A surface built from prolines, small hydrocarbon side chains and exposed backbone, with charged residues scattered among them, poses a mixed problem: a binder has to cover the nonpolar parts without stranding polar groups away from water. Such was the site on bacterial 7,8-dihydroneopterin aldolase, approached here with a three-helix minibinder of 74 residues. Every structure and binding outcome described was predicted by computation, and none came from an experiment.

Target sequence: MDAILIEGIQVPAALGVSAGERALRRPVRIDLELLRDLSASGRSDELDDTVDYAQVYETVAKVAGAREHRLVEALAERIVEALFENFPIDGVRVEIRKIAPVAGSLQHAGVRLQRSRPSRPRSGDPAASRPGDS

Starting binder: SAVKRVLSNLKEIFIEFKKFAKKYGEPPSFSLFYDFVLSKLMKSLGNNISRSELDEFESFEDYIRKVFDELLKQ

Each candidate was made from, and compared with, the best design up to that point, called the parent sequence.

## Candidate 1: L32→E + E58→D

The pair L32→E + E58→D was predicted to be severely damaging. Binder L32, in helix 2, had grazed target E21 and L24, while binder E58, in helix 3, lay against target I99. The candidate could not be placed reliably on the target. A new carboxylate near target E21 may have been repelled, or the shorter aspartate may have lost its reach, but the two effects were not separated.

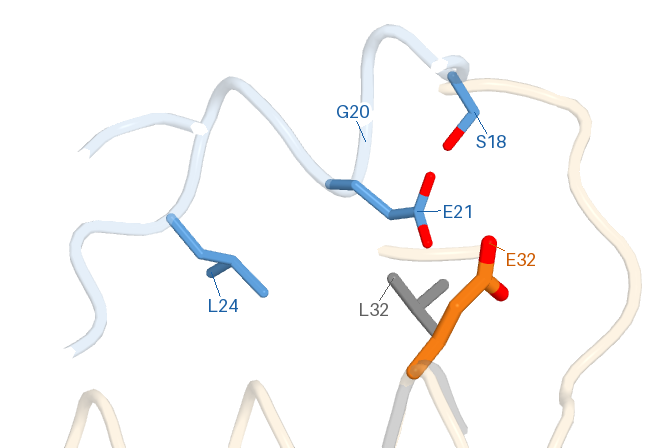
L32→E overlaid on the parent's pose, with the old side chain gray, the new one orange, and target S18, G20, E21 and L24 blue. Dashes in these pictures mark polar contacts in a single prediction; the text counts only contacts that most of the models share.

## Candidate 2: F20→A + E26→D

F20→A + E26→D was strongly disfavored by the calculation. Binder F20, in helix 1, had covered target G20, A23 and L24, and binder E26, in the following loop, had hydrogen-bonded to target S18 and the G20 backbone. No dependable complex emerged. Both changes shortened side chains that reached the same target region, so either could have been responsible.

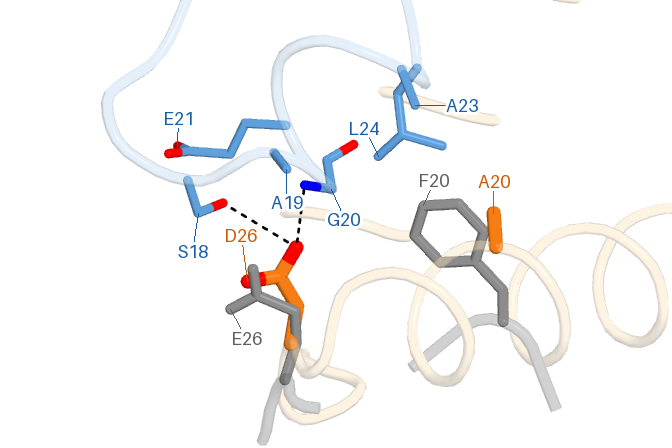
F20→A + E26→D beside target S18, G20, A23 and L24.

## Candidate 3: F20→L

F20→L was predicted to be advantageous, and this candidate became the parent sequence. The leucine kept only target L24 among the ring's former partners, and the binder shifted. Binder F17 and L32 closed in on target L24, and binder F30 reached target V102. In exchange, binder E26 lost its bond to the target G20 backbone, and binder S39 left target L24. A smaller but still hydrophobic residue probably let several side chains gather around the target's leucine.

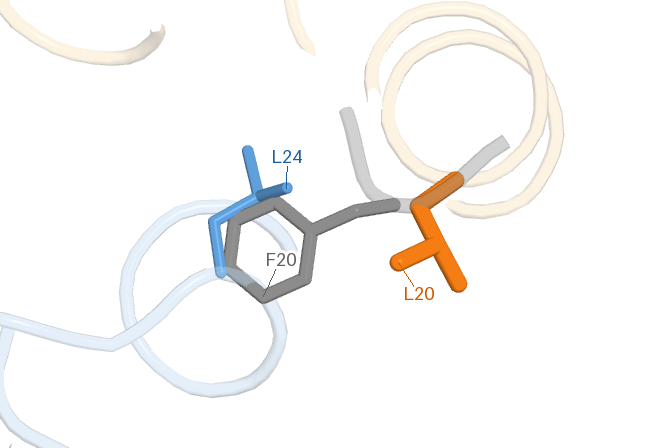
F20→L next to target L24, with the old binder overlaid on the new pose.

## Candidate 4: Y24→I + E61→H

The calculation heavily disfavored Y24→I + E61→H. Binder Y24, in helix 1, had lain across target A19, G20 and A23. Binder E61, in helix 3, had touched target V102 and A103 and hydrogen-bonded to the latter's backbone. The new binding mode was uncertain. A branched isoleucine may cover such small residues less well than a flat ring, although the histidine could also have been at fault.

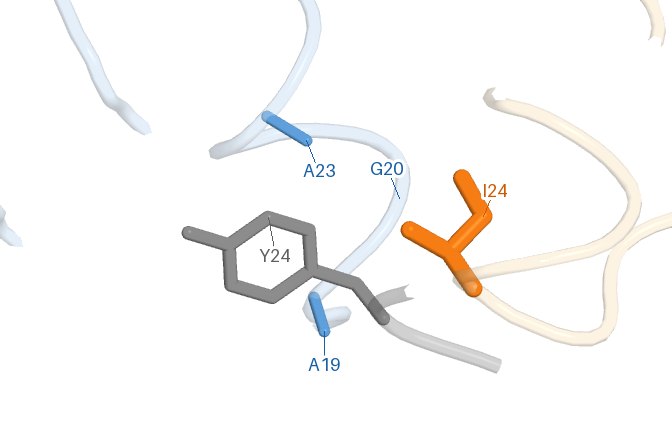
Y24→I opposite target A19, G20 and A23.

## Candidate 5: R51→Y

R51→Y, in helix 3, was predicted to be very damaging. Binder R51 had no persistent partner on the target in the parent sequence, yet exchanging its charge for an aromatic ring left no convincing complex. The contacts did not explain this result.

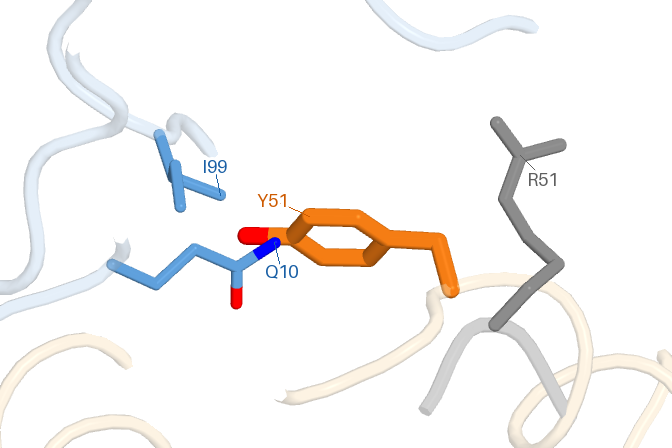
R51→Y shown with target Q10 and I99.

## Candidate 6: S39→N

With S39→N, the design was sharply disfavored by the calculation. Binder S39, in helix 2, had rested against target P12, and the asparagine version had no trustworthy placement. An amide needs more room and more hydrogen-bonding partners than a hydroxyl, and this particular sequence may not have positioned it to find them.

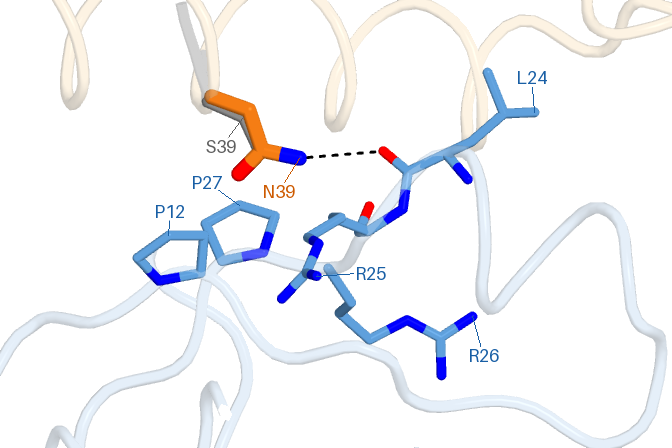
S39→N among target P12, L24, R25, R26 and P27.

## Candidate 7: M42→F

M42→F was predicted to be highly damaging. From helix 2, binder M42 had reached target Q10, V11, P12, P27 and I99, linking separate stretches of the target chain. With phenylalanine, the binder's position was unresolved. Methionine can bend to follow an uneven surface, and a rigid ring presumably could not, despite being hydrophobic too.

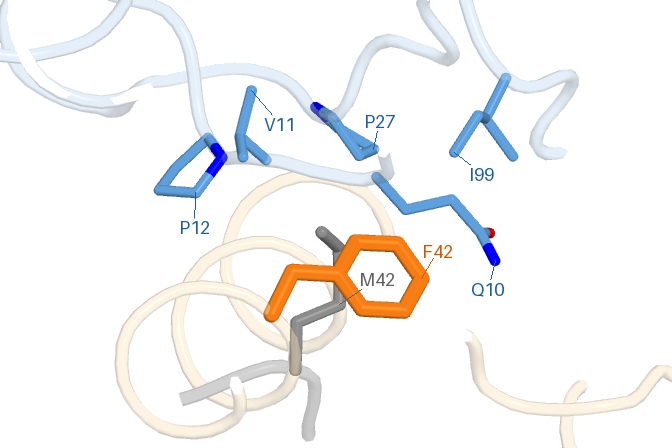
M42→F with target Q10, V11, P12, P27 and I99.

## Candidate 8: L54→I

The calculation strongly disfavored L54→I. Binder L54, in helix 3, had leaned on target I99, and its isomer gave no reliable arrangement. Isoleucine branches closer to the backbone, which makes it less comfortable in a helix and redistributes its bulk. Either effect might have disturbed this contact.

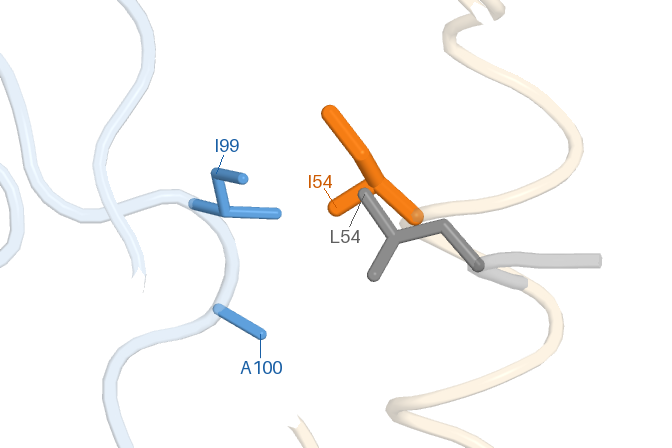
L54→I overlaid on the parent's pose near target I99 and A100.

## Candidate 9: E58→I

E58→I was predicted to be damaging, though less drastically. Both side chains met target A100. Elsewhere, the backbone of binder N47 gained a hydrogen bond to target Y57, while binder D35 lost its salt bridge to target R26. The added hydrocarbon found no new partner, and the cost may have been indirect.

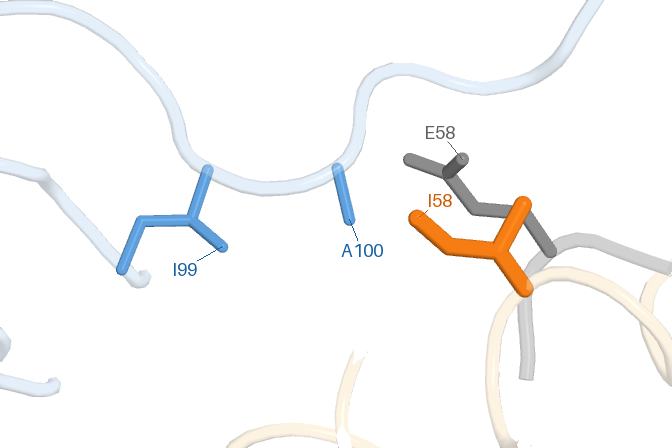
E58→I alongside target I99 and A100.

## Candidate 10: D35→E

D35→E, in helix 2, was disfavored by the calculation. Binder D35 had formed salt bridges with target R26 and K98 while touching P27. Glutamate kept target R26 and P27 and added P101, but gave up K98. Binder N47 gained target V11, whereas binder L32, L54 and E58 lost their hold on target L24, I99 and A100, respectively. Since the charge was unchanged, the extra methylene probably nudged the interface out of register.

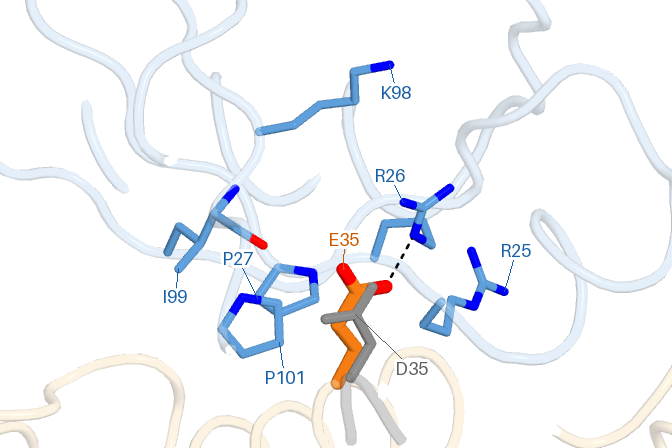
D35→E amid target R26, P27, K98 and P101.

## Candidate 11: S29→T + N47→L

Two loop changes, S29→T + N47→L, were together predicted to be severely damaging. Binder S29 had no lasting contact with the target, and binder N47 only brushed target Q10, P12 and Y57. No credible complex resulted. Such slight contacts explained little, though serine and asparagine often support turn geometries that their replacements suit less well.

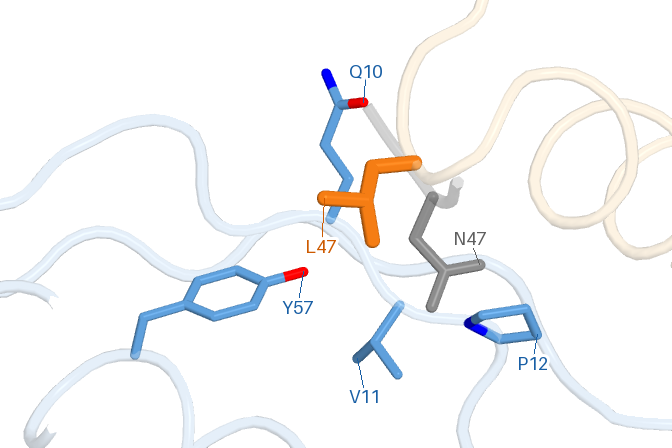
N47→L overlaid on the parent's pose by target Q10, V11, P12 and Y57.

## Candidate 12: E26→Q

E26→Q was heavily disfavored by the calculation. Binder E26 had hydrogen-bonded to target S18 and touched G20, but also sat near the like charge of target E21. Neutralizing it left the binding mode undetermined. The carboxylate's strength as a hydrogen-bond acceptor may have mattered more than the repulsion.

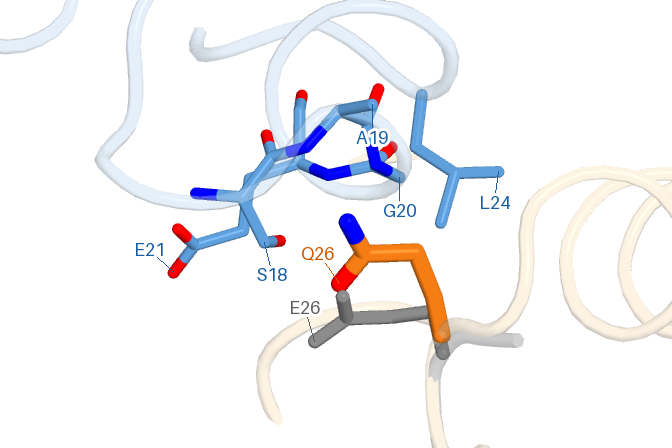
E26→Q overlaid on the parent's pose near target S18, G20 and E21.

## Candidate 13: S31→N + S39→N

S31→N + S39→N was strongly favored by the calculation, and both helix 2 changes were carried forward. Binder N39 kept target P12, added P27 and hydrogen-bonded to the backbone of target L24 and R25. Binder position 31 went from skimming target V102 to contacting Q107. Binder L38 also reached target A100, and binder N48 and I49 made new contacts with target Q10, the former through a backbone hydrogen bond.

An amide that satisfies exposed backbone is an attractive explanation, but S39→N alone had been strongly disfavored. Its value apparently depended on the surrounding sequence.

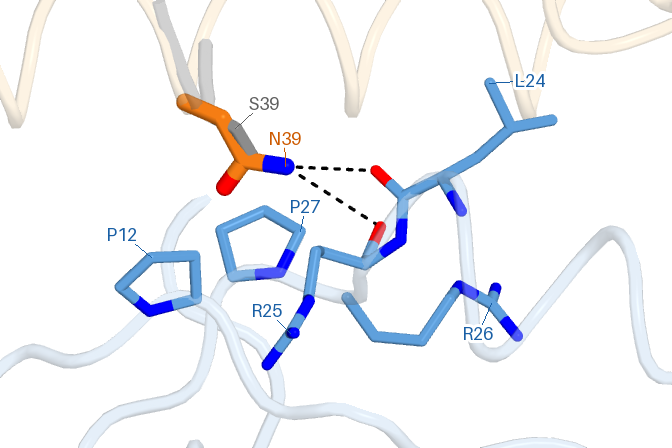
S39→N facing target P12, L24, R25 and P27.

## Candidate 14: Y34→W

Y34→W, in helix 2, was predicted to be advantageous and joined the parent sequence. The tyrosine had lain against target A100 and V102. Tryptophan kept V102 and hydrogen-bonded to the A100 backbone, and binder Y24 gained contact with target A19. Binder L38 lost target A100, and binder E61 lost its links to target V102 and A103. The indole, offering a broad face and an NH donor together, seems to have outweighed those losses.

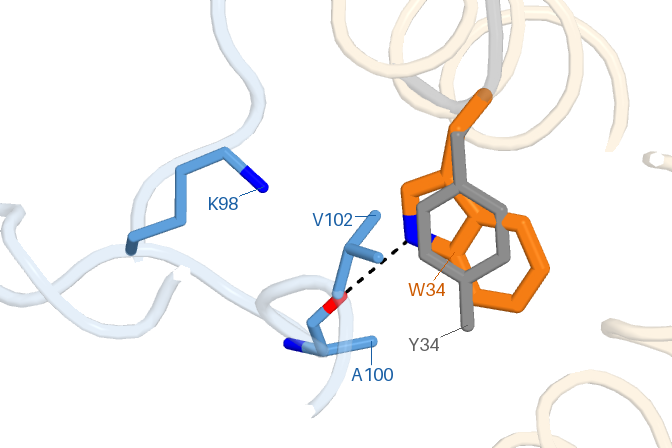
Y34→W beside target K98, A100 and V102.

## Candidate 15: L38→E

The calculation sharply disfavored L38→E. Binder L38, in helix 2, had nestled against target P27 and I99, and the glutamate version could not be positioned with any certainty. Neither target side chain can compensate a carboxylate for the water it sheds, so burying the charge was the likely problem.

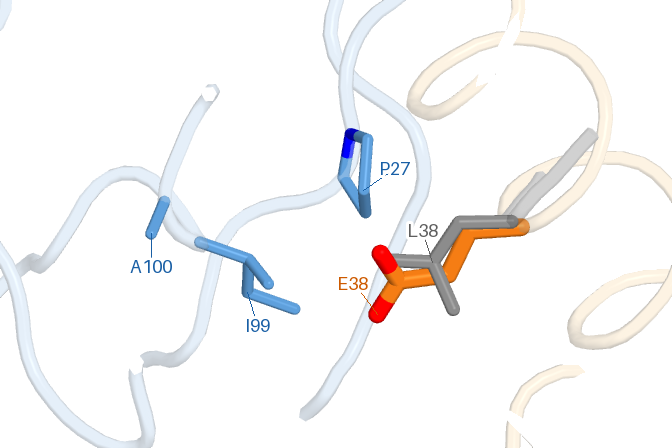
L38→E with target P27, I99 and A100.

## Candidate 16: I15→V + L32→F

I15→V + L32→F was predicted to be very damaging. Binder position 15, in helix 1, made no stable target contact in either form. Binder F32 retained target L24 and added G20, but binder F17 lost target L24, and binder D35 lost target P27 and its salt bridge to K98. The ring may have crowded its neighbors, although an effect of the valine on the binder's fold could not be excluded.

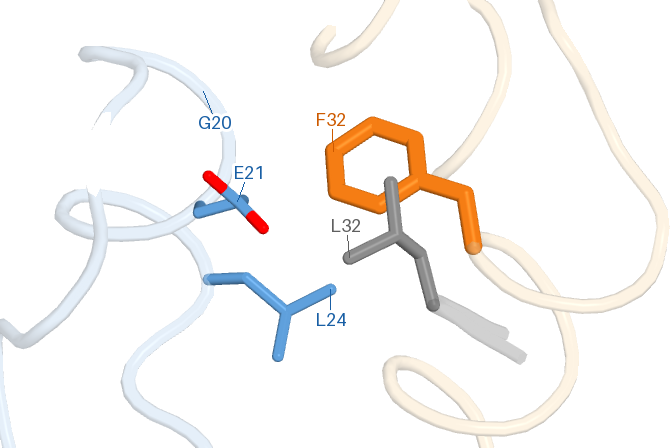
L32→F near target G20, E21 and L24.

## Candidate 17: L20→F

The reversion L20→F was strongly disfavored by the calculation. The ring again spanned target G20, A23 and L24, binder E26 recovered its bond to the target G20 backbone, and binder N39 pressed against target L24. However, binder F17 and L32 lost target L24, and binder D35 lost target P27. This mirrored candidate 3, suggesting that a shared grip on the target's leucine was worth more than one residue's wider reach.

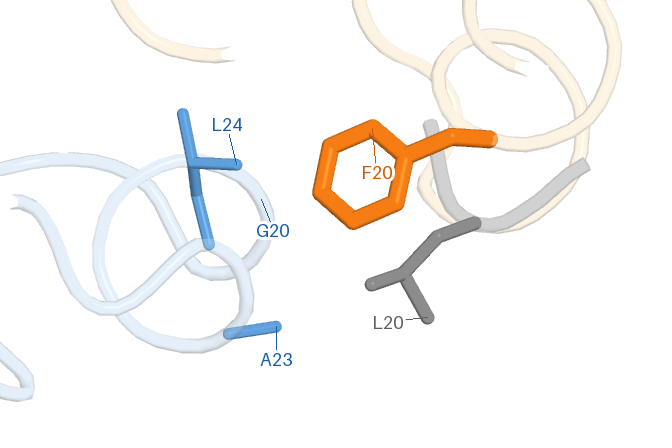
L20→F opposite target G20, A23 and L24.

## Candidate 18: N31→S

The reversion N31→S was predicted to be tolerated, with essentially no change, and the parent sequence was retained. Binder N31 by now only grazed target V102 and S105, whereas serine hydrogen-bonded to target R26. Thus binder N39 no longer needed N31 once W34 was present, a dependence on context that the contacts did not explain.

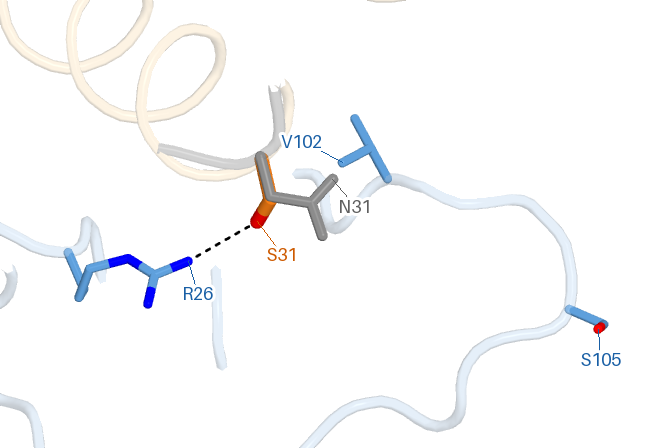
N31→S with target R26, V102 and S105.

## What the target wanted

The best design carried F20→L + S31→N + Y34→W + S39→N. It was strongly favored over the start, and its interface was predicted with confidence.

Final binder: SAVKRVLSNLKEIFIEFKKLAKKYGEPPSFNLFWDFVLNKLMKSLGNNISRSELDEFESFEDYIRKVFDELLKQ

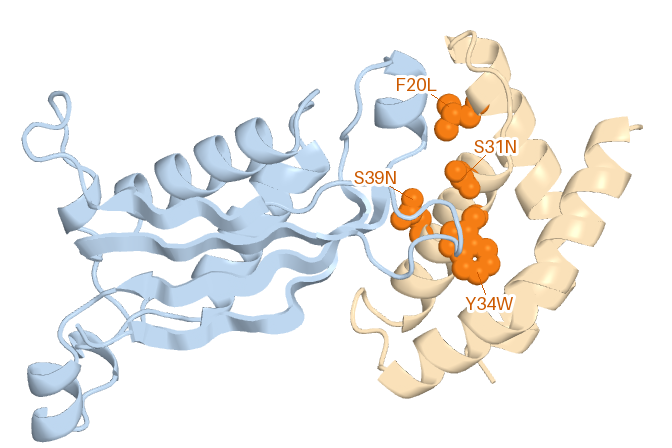
The final complex, with the target pale blue, the binder pale orange and the side chains that differ from the start as orange spheres.

The predictions favored covering two nonpolar areas with closely fitted side chains. Binder F17, L20, L32 and F36 surrounded target L24, with leucine preferred to phenylalanine at binder position 20, while the ring of binder Y24 covered the small residues nearby. Around target P12, P27 and I99, the preference was for a flexible methionine at binder position 42 and leucines at 38 and 54.

The favored polar groups were equally specific: binder E26 for target S18, the short carboxylate of binder D35 for target K98, and binder W34 and, in a suitable context, N39 for exposed target backbone. The backbone of binder N48 and I49 engaged target Q10, and binder position 31 finally accepted either serine or asparagine.

The predictions argued against placing charge on the nonpolar patch, putting rings where aliphatic side chains already fitted, and assuming that a conservative or peripheral change was safe. Even leucine to isoleucine, or aspartate to glutamate, carried a predicted cost.